# Editing a minibinder against thiamine-phosphate synthase

The target is bacterial thiamine-phosphate synthase.

Target sequence: MTIRHSLQVYFIMGSNNCIDNPLYVLEQALAGGITMFQFREKGRGAKTGTDKQKLALQMKELCRRYHVPFLVNDDVDLAIKVGADGIHVGQEDEPIDSVRRRCPEHFIVGVSATNVHEAVEADSAGADYIGAGPVFATATKHDAKTPIGLEGLAEIRRLIGNTPLVAIGGIQEKNAAEVIKAGADGISVISAISASENALTAAQQLKLRTIVN

Starting binder: MEFTEEEHEELIELAVELNEKYEGDVSEEEIESWDDDELLDYIGEYLGTYEDDGMAGFPSFEQFAKFTRKYIEKN

In silico complex, binder last:
Amino acid sequence: MTIRHSLQVYFIMGSNNCIDNPLYVLEQALAGGITMFQFREKGRGAKTGTDKQKLALQMKELCRRYHVPFLVNDDVDLAIKVGADGIHVGQEDEPIDSVRRRCPEHFIVGVSATNVHEAVEADSAGADYIGAGPVFATATKHDAKTPIGLEGLAEIRRLIGNTPLVAIGGIQEKNAAEVIKAGADGISVISAISASENALTAAQQLKLRTIVN
Amino acid sequence: MEFTEEEHEELIELAVELNEKYEGDVSEEEIESWDDDELLDYIGEYLGTYEDDGMAGFPSFEQFAKFTRKYIEKN
């Protein structure tokens, strides 16, 4: 499966994104047909140290059973230690060239972009995929930060050419198809699956919405 | 997204309850002074959704609040 195809339904989760056991939620999402998973253990009450590593290993084993790529958010040392399939970093994290030198050659390296400039820069630096957003979410009213919107996503698509592109931020079943039509190869979500009444059904419905002909 | 006054008050309640349950370092008086964005950011730090998804990943305020209350009650 190519990186582009693996971006179709890109689930992101850590232990504090759900009420139920996060391993149960992840297995339901996998059975529902997610195509890539990112372990993101952040926020108040997030696991640290050996507890974080143990959870990452358990989630990696679940993803392996379903043949779904397992990536780690931000934490390059953890990604290497648990033998992840790749790493996802933001603009404030370790630069791509440093990540490439430290990581196994096969690692998938994804980079966040909040605007066109960041997307073009990450593409030029050799990212395997770009995660663009927030498409629909706003950070805060005080920040005056505007989501990139469907127009911004389409502009990024145009400027980075054929580089695999996944969209994030405020994506739900109702708006997923428009995200794909704007040029994304897939969608990335947290709460649309992790906080749903049924993670399996939520993943299935999101996947159906990404199929635009 | 703009919230009604009642929704704003519910955000305050949720933030106060999260702060108490997890022994947070913010006074109730400070929480009560926050606007909707500040309240959503604080709640999101507990739910792990602050940076990427916020409330926009939920179909409605009611679903967000319901999830957050269940999150507070878990364990």
């Amino acid at each position: 499966m190519t990186i582009r195809h693996s971006l179709q339904v890109y689930f992101i989760m850590g232990s504090n994104n759900c009420i139920d056991n996060p391993l149960y939620v992840l297995e339901q999402a996998l059975a529902g047909g997610i195509t890539m998973f990112q372990f993101r253990e952040k926020g108040r009450g997030a696991k640290t140290g050996t507890d974080k590593q143990k959870l990452a290993l358990q989630m990696k084993e679940l993803c392996r059973r379903y043949h779904v790529p397992f990536l780690v958010n931000d934490d390059v040392d953890l990604a290497i230690k648990v033998g992840a399939d790749g790493i996802h970093v933001g603009q404030e994290d370790e630069p791509i060239d440093s990540v490439r030198r430290r990581c196994p050659e096969h690692f998938i390296v994804g980079v966040s972009a909040t605007n066109v400039h960041e997307a073009v820069e990450a593409d030029s630096a050799g990212a395997d995929y770009i995660g663009a957003g927030p498409v629909f979410a706003t950070a805060t009213k005080h920040d005056a930060k505007t989501p990139i919107g469907l127009e911004g996503l389409a502009e990024i698509r145009r400027l980075i050419g054929n580089t695999p592109l996944v969209a994030i931020g405020g994506i739900q079943e109702k708006n997923a198809a428009e995200v794909i039509k704007a040029g994304a190869d897939g969608i990335s979500v947290i709460s649309a699956i992790s906080a749903s009444e049924n993670a399996l059904t939520a993943a299935q419905q999101l996947k159906l919405r990404t199929i635009v002909n | 997204m703009e919230f009604t006054e009642e929704e704003h008050e519910e955000l305050i309640e949720l933030a106060v309850e999260l702060n108490e349950k997890y022994e947070g370092d913010v006074s109730e008086e400070e929480i009560e002074s926050w606007d909707d964005d500040e309240l959503l950011d604080y709640i999101g730090e507990y739910l792990g959704t602050y940076e990427d998804d916020g409330m926009a990943g939920f179909p409605s305020f009611e679903q967000f609040a319901k999830f957050t209350r269940k999150y507070i009650e878990k364990n």

All structures and binding effects here are computed predictions, not laboratory measurements.

## 1. Lys70Arg/Tyr71Lys

Q: In the binder's fourth helix, Lys70 rests against target Ile19 and Tyr71 against target Asn16. What does Lys70Arg/Tyr71Lys do?

A: Predicted affinity rises, and this variant becomes the parent sequence. The binder shifts, Arg70 stays on Ile19, and Lys71 hydrogen-bonds to the target backbone at Asn16 and Cys18. An amine suits backbone carbonyls, though either edit could be responsible.

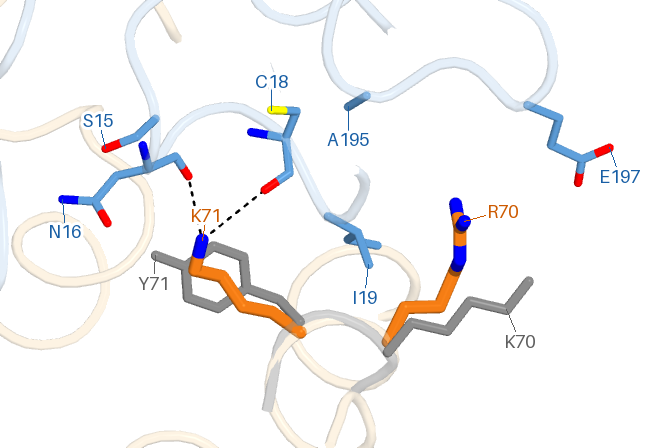
Lys70Arg/Tyr71Lys near target Asn16, Cys18 and Ile19, with old side chains gray, new ones orange and target residues blue. Each close-up shows one of several predicted models, with close polar atoms joined by dashes; the text goes by what most predictions agree on, which may be fewer bonds.

## 2. Thr49Val/Arg70Val

Q: Binder loop residue Thr49 grazes target Asn17, while Arg70 lies against target Ile19. How does Thr49Val/Arg70Val fare?

A: It is a poorer predicted binder. Both valines keep those partners, so local contacts do not explain the decline. Elsewhere, binder Leu40 leaves target Thr140 as the pose moves.

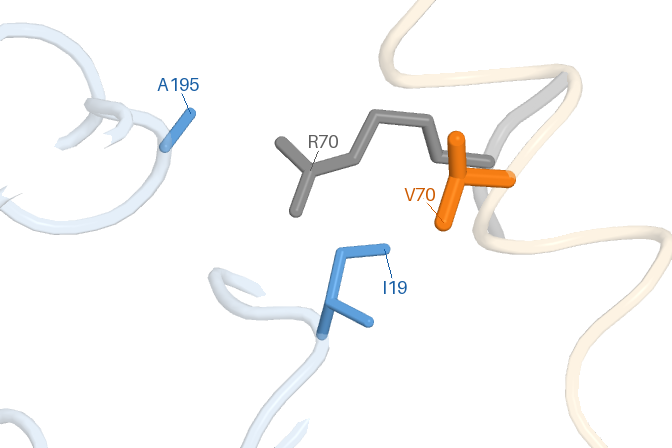
Arg70Val beside target Ile19 and Ala195.

## 3. Phe61Tyr/Phe67Arg

Q: In the binder's fourth helix, Phe61 brushes target Ala139, and Phe67 nestles among target Asn17, Cys18, Ile19 and Ala195. What follows from Phe61Tyr/Phe67Arg?

A: Predicted affinity falls sharply. Tyr61 has no stable partner. Arg67 keeps Cys18 and Ile19 and hydrogen-bonds to the Asn17 backbone, but loses Ala195. A charge probably fits this largely nonpolar patch badly.

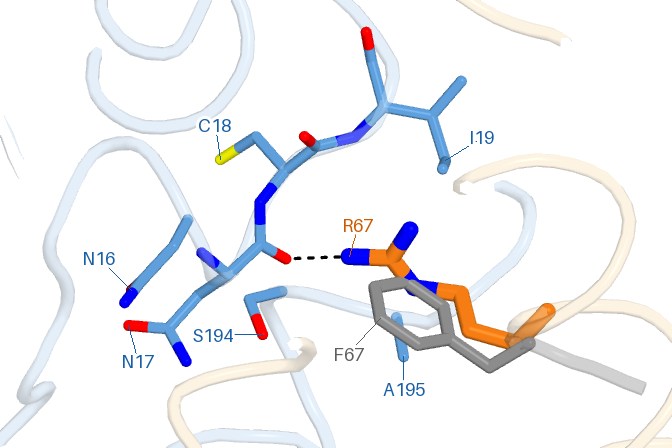
Phe67Arg among target Asn17, Cys18, Ile19 and Ala195.

## 4. Phe58Asp/Phe67Trp

Q: Binder loop residue Phe58 lies against target Thr140, Ser191 and Ala195, its backbone hydrogen-bonding to Ala139 and Thr140. Binder Phe67 covers the target's Ile19 patch. What about Phe58Asp/Phe67Trp?

A: The pair is predicted to weaken binding greatly. Asp58 only skims target Ala139 and Gln172, while Trp67 meets Ser191 and Ala195 but leaves Cys18 and Ile19. Disrupted packing at both sites is the likely cost.

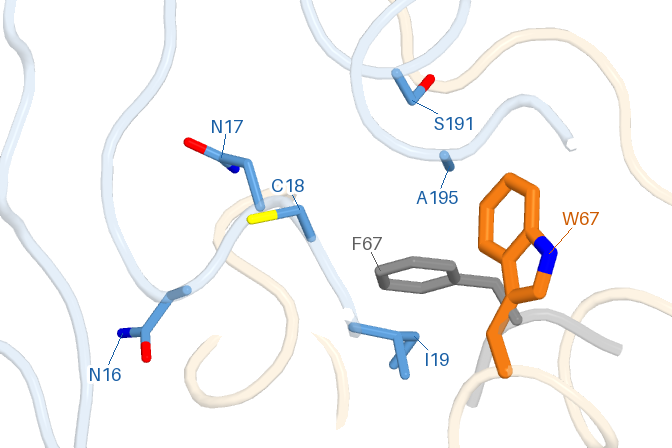
Phe67Trp with target Cys18, Ile19, Ser191 and Ala195.

## 5. Asp41Tyr/Leu47Thr

Q: In the binder's third helix, Asp41 forms a salt bridge with target Lys141, close to the like-charged Asp143. The backbone of binder Leu47 hydrogen-bonds to target Asn17. How does Asp41Tyr/Leu47Thr compare?

A: It is inferior by the score. Tyr41 finds no lasting contact, and Thr47 merely grazes target Asn16 and Asn17. Binder Gly48 also loses its bond to target Arg40, suggesting that the helix end sits less well.

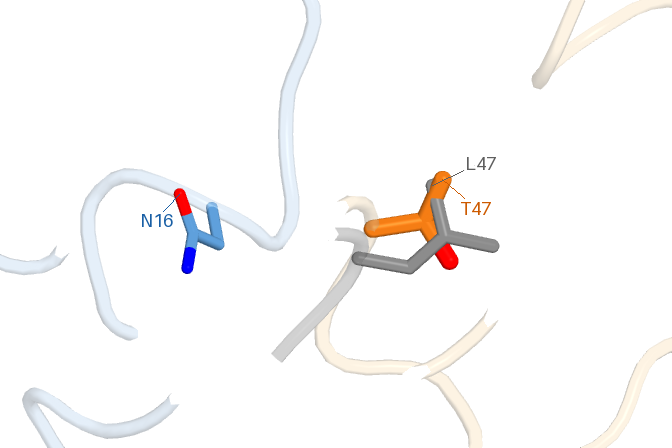
Leu47Thr beside target Asn16.

## 6. Gly57Asn/Lys71Asn

Q: The binder's loop backbone at Gly57 hydrogen-bonds to target Ser191, and Lys71 reaches the target backbone at Asn16 and Cys18. What happens with Gly57Asn/Lys71Asn?

A: This is a much poorer predicted binder. Asn57 touches and hydrogen-bonds to Ser191, while Asn71 keeps Asn16 but loses Cys18. The shorter reach at 71 may matter, as may the loss of glycine's backbone freedom.

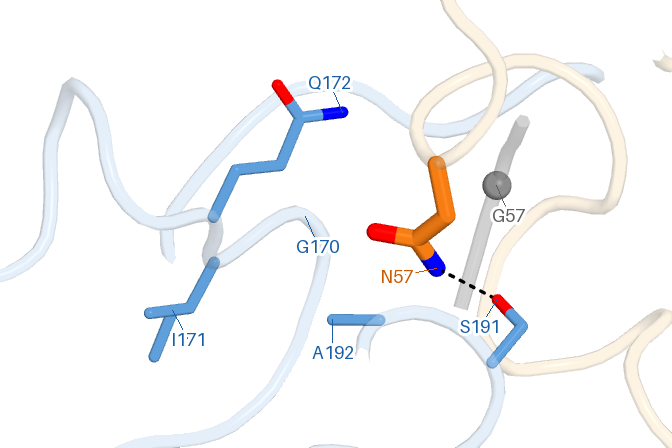
Gly57Asn near target Gln172, Ser191 and Ala192, with the old binder overlaid on the new pose.

## 7. Ala56Pro/Lys71Tyr

Q: Binder loop residue Ala56 touches target Ile190, and Lys71 bonds to target Asn16 and Cys18. What is the effect of Ala56Pro/Lys71Tyr?

A: It is expected to hurt. Pro56 meets target Thr138 and makes a backbone hydrogen bond to Ser191. Tyr71 returns to leaning on Asn16 without lysine's hydrogen bonds, which plausibly contributes to the loss.

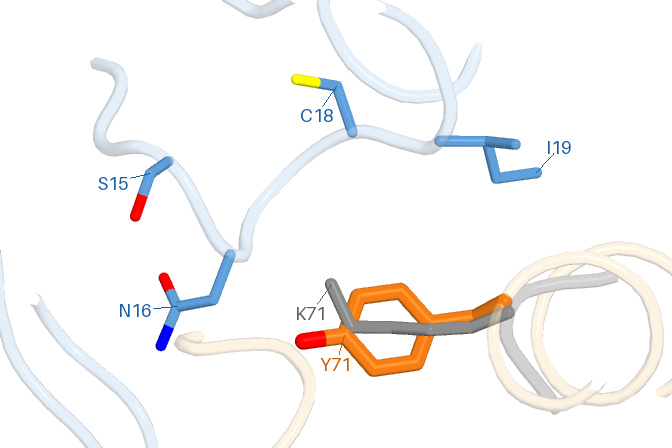
Lys71Tyr near target Asn16, Cys18 and Ile19.

## 8. Asp41Tyr/Asp53Glu

Q: Binder Asp41 pairs with target Lys141, while loop residue Asp53 skims target Pro134, Lys141 and Ala144. Where does Asp41Tyr/Asp53Glu lead?

A: Predicted affinity is essentially unchanged, and the parent sequence stays. Tyr41 rests on target His142, and Glu53 touches target Ile190 and hydrogen-bonds to Ser191. These gains may offset contacts lost as the binder shifts.

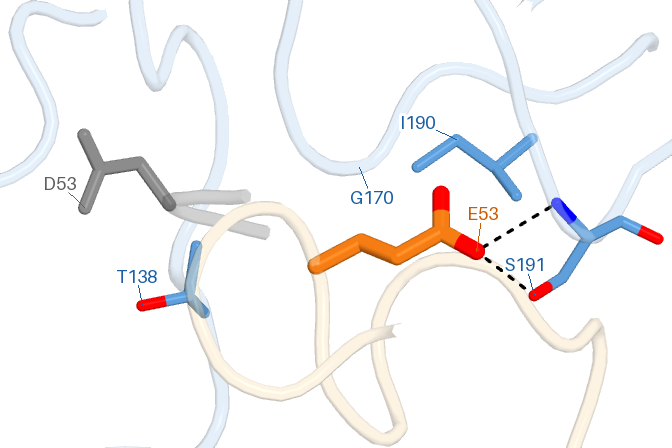
Asp53Glu near target Ile190 and Ser191, with the old binder overlaid on the new pose.

## 9. Asp41Gln/Phe58Asn

Q: Binder Asp41 bridges to target Lys141, and Phe58 sits against target Thr140, Ser191 and Ala195. How does Asp41Gln/Phe58Asn perform?

A: Predicted affinity falls. Gln41 has no consistent partner. Asn58 retains the backbone bond to target Ala139 but none of the ring's packing, again suggesting that nonpolar bulk is useful there.

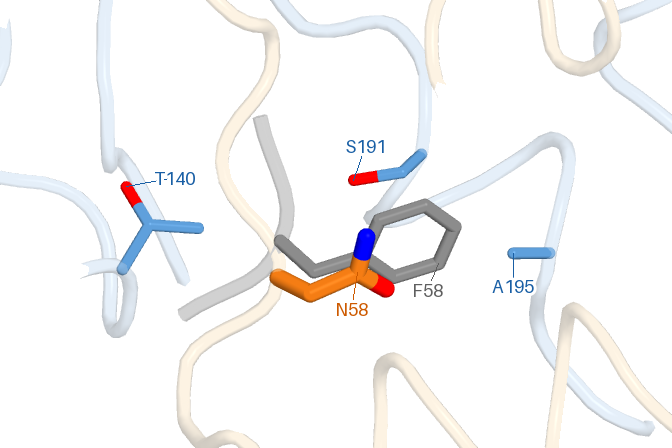
Phe58Asn with target Thr140, Ser191 and Ala195.

## 10. Gly48Trp/Lys74Ser

Q: The binder's loop backbone at Gly48 hydrogen-bonds to target Asn17 and Arg40, and Lys74, near the binder's end, touches target Ile19. What comes of Gly48Trp/Lys74Ser?

A: The variant is far inferior by the score. No reliable pose emerges, so its contacts cannot be read. Tryptophan may simply lack room where the backbone runs so close to the target.

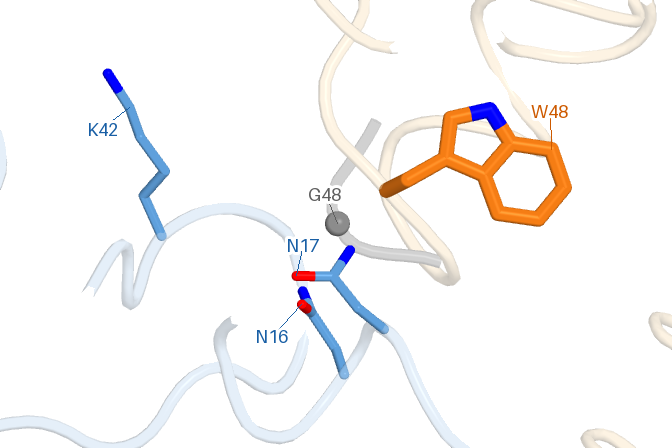
Gly48Trp near target Asn16, Asn17 and Lys42.

## 11. Tyr42Asp/Phe67Asn

Q: Tyr42, in the binder's third helix, has no regular target partner, while Phe67 contacts target Asn17, Cys18, Ile19 and Ala195. What does Tyr42Asp/Phe67Asn change?

A: Predicted affinity falls steeply. Asp42 gains a salt bridge with target Arg44, but Asn67 hardly reaches Ile19 and Ala195. The new charge pair apparently cannot replace the ring's packing.

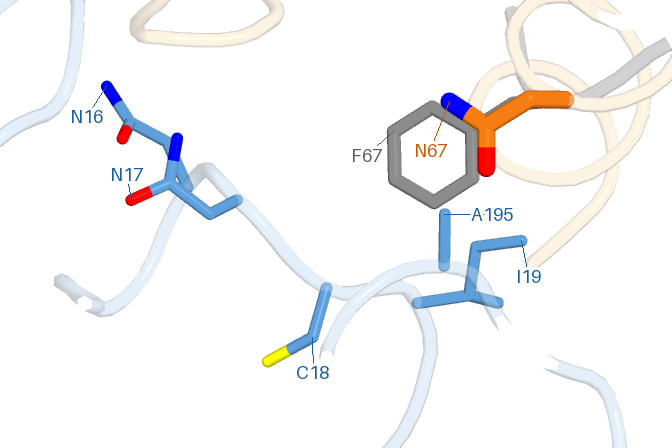
Phe67Asn near target Cys18, Ile19 and Ala195.

## 12. Asp41Glu/Asp52Trp

Q: Binder Asp41 pairs with target Lys141, and loop residue Asp52 lightly contacts target Arg40 and Lys141. How does Asp41Glu/Asp52Trp fare?

A: It is predicted to strengthen binding and becomes the parent sequence. In a shifted pose, Glu41 lacks a stable contact, while Trp52 settles against target Ser112, Gly133, Pro134 and Ile168. Covering this mostly nonpolar surface with a large ring probably drives the gain, though the edits are not tested separately.

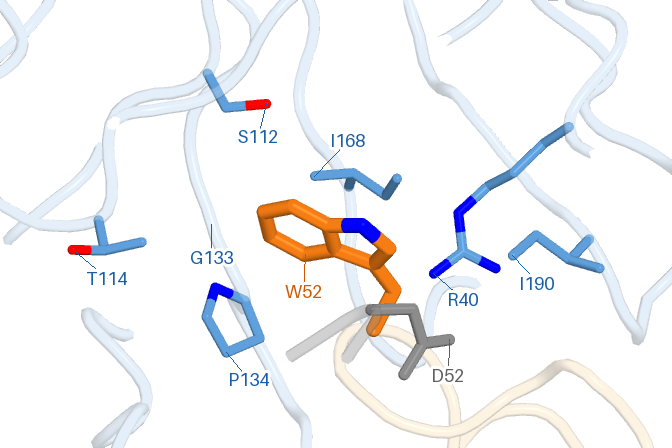
Asp52Trp among target Ser112, Gly133, Pro134 and Ile168, with the old binder overlaid on the new pose.

## 13. Glu51Gln/Phe67Ala

Q: Binder loop residue Glu51 forms salt bridges with target Arg40 and Lys42 and touches Lys145. Binder Phe67 covers target Cys18, Ile19 and Ala195. What about Glu51Gln/Phe67Ala?

A: The pair is expected to hurt badly, and the binder cannot be placed with confidence. Removing the ring fits the earlier losses at 67, though the missing charge may contribute.

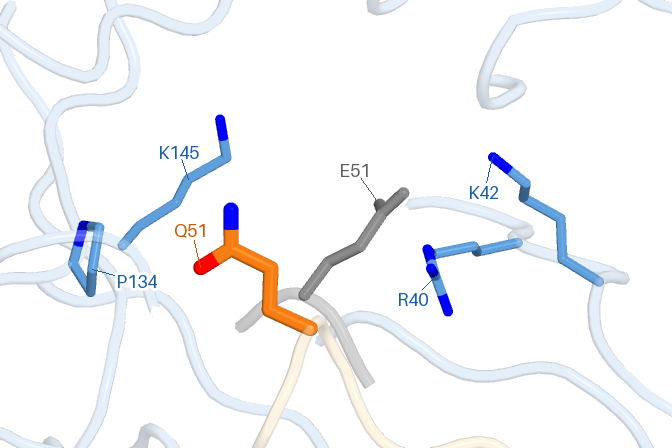
Glu51Gln near target Arg40, Lys42 and Lys145.

## 14. Asp37Phe/Glu51Ile

Q: Asp37, in the binder's third helix, lies along target Ala139, Thr140 and Lys141, hydrogen-bonding to the Lys141 backbone. Binder Glu51 pairs with target Arg40 and Lys42. How does Asp37Phe/Glu51Ile compare?

A: It is a poorer predicted binder. Phe37 keeps only Ala139, and Ile51 trades the salt bridges for a backbone bond to target Thr138. Nonpolar side chains probably serve these polar sites less well, but either edit could be the cause.

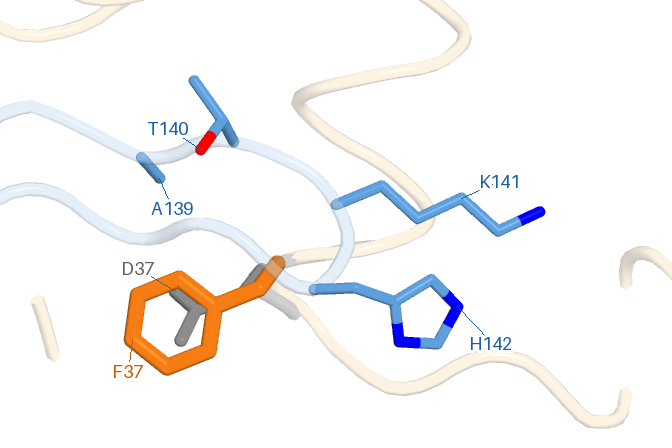
Asp37Phe beside target Ala139, Thr140 and Lys141.

## 15. Leu47Ser/Trp52Gln

Q: Binder Leu47 bonds through its backbone to target Asn17, and Trp52 contacts target Ser112, Gly133, Pro134 and Ile168. What follows from Leu47Ser/Trp52Gln?

A: Binding is predicted to weaken greatly. Ser47 keeps the backbone bond, whereas Gln52 touches only target Ile190. Lost tryptophan packing is the likelier cause, although leucine's side chain may also matter.

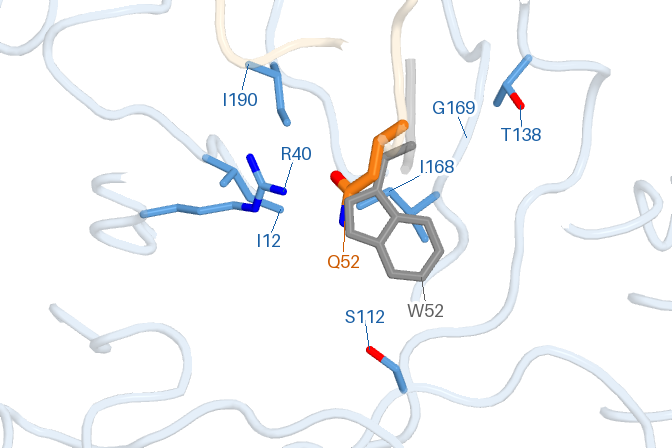
Trp52Gln near target Ser112, Ile168 and Ile190.

## 16. Glu38Gln/Tyr50Pro

Q: Glu38, in the binder's third helix, has no lasting target contact, and the loop backbone at Tyr50 hydrogen-bonds to target Arg40. What does Glu38Gln/Tyr50Pro do?

A: Predicted affinity rises, and both edits are kept. Gln38 remains unpartnered, while Pro50 rests on target Arg40 and Ile190. Binder Trp52 and Asp53 also reach Ile190, although binder Glu51 loses its salt bridges. Proline may hold the loop in a shape that packs better.

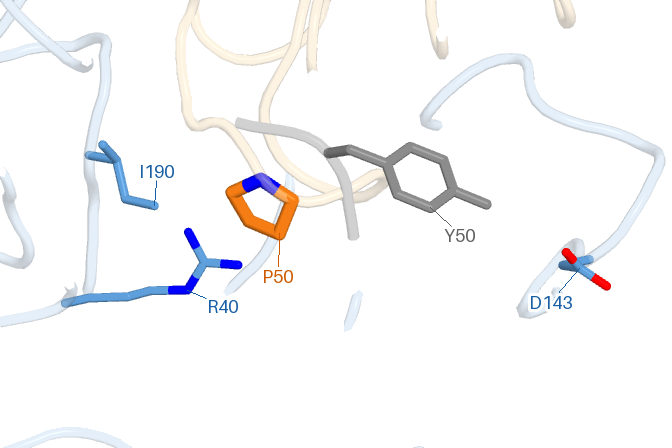
Tyr50Pro near target Arg40, Asp143 and Ile190.

## What the target wants

The best design is variant 16, a far better predicted binder than the start. It carries Glu38Gln/Asp41Glu/Tyr50Pro/Asp52Trp/Lys70Arg/Tyr71Lys.

Final binder: MEFTEEEHEELIELAVELNEKYEGDVSEEEIESWDDDQLLEYIGEYLGTPEWDGMAGFPSFEQFAKFTRRKIEKN

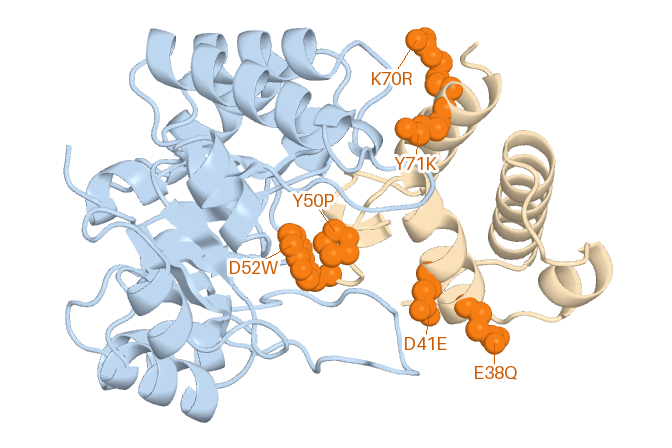
The final complex, with the target pale blue, the binder pale orange and side chains that differ from the start as orange spheres.

Because every variant pairs two edits, the preferences of single positions are inferred. The predictions favor three aromatic anchors on the binder: Trp52 against target Ile12, Ile168, Gly169 and Ile190; Phe58 against target Ser191 and Ala195; and Phe67 against target Cys18, Ile19 and Ala195. Every variant that replaces Phe67 fares much worse, even with tryptophan.

Around these anchors, the predictions favor proline at 50 and glycine at 48 and 57, where the binder's backbone bonds to the target. They also favor polar side chains that reach the target's backbone: Asp37 for target Thr140 and Lys141, and Lys71 for target Asn16 and Cys18. Long side chains at 70 and 74 lie against target Ile19.

Salt bridges seem less decisive, since those at binder positions 41 and 51 disappear in improved variants. The predictions argue against adding bulk at the two glycines, shortening Lys71, or exchanging an aromatic anchor for a small, polar or charged side chain.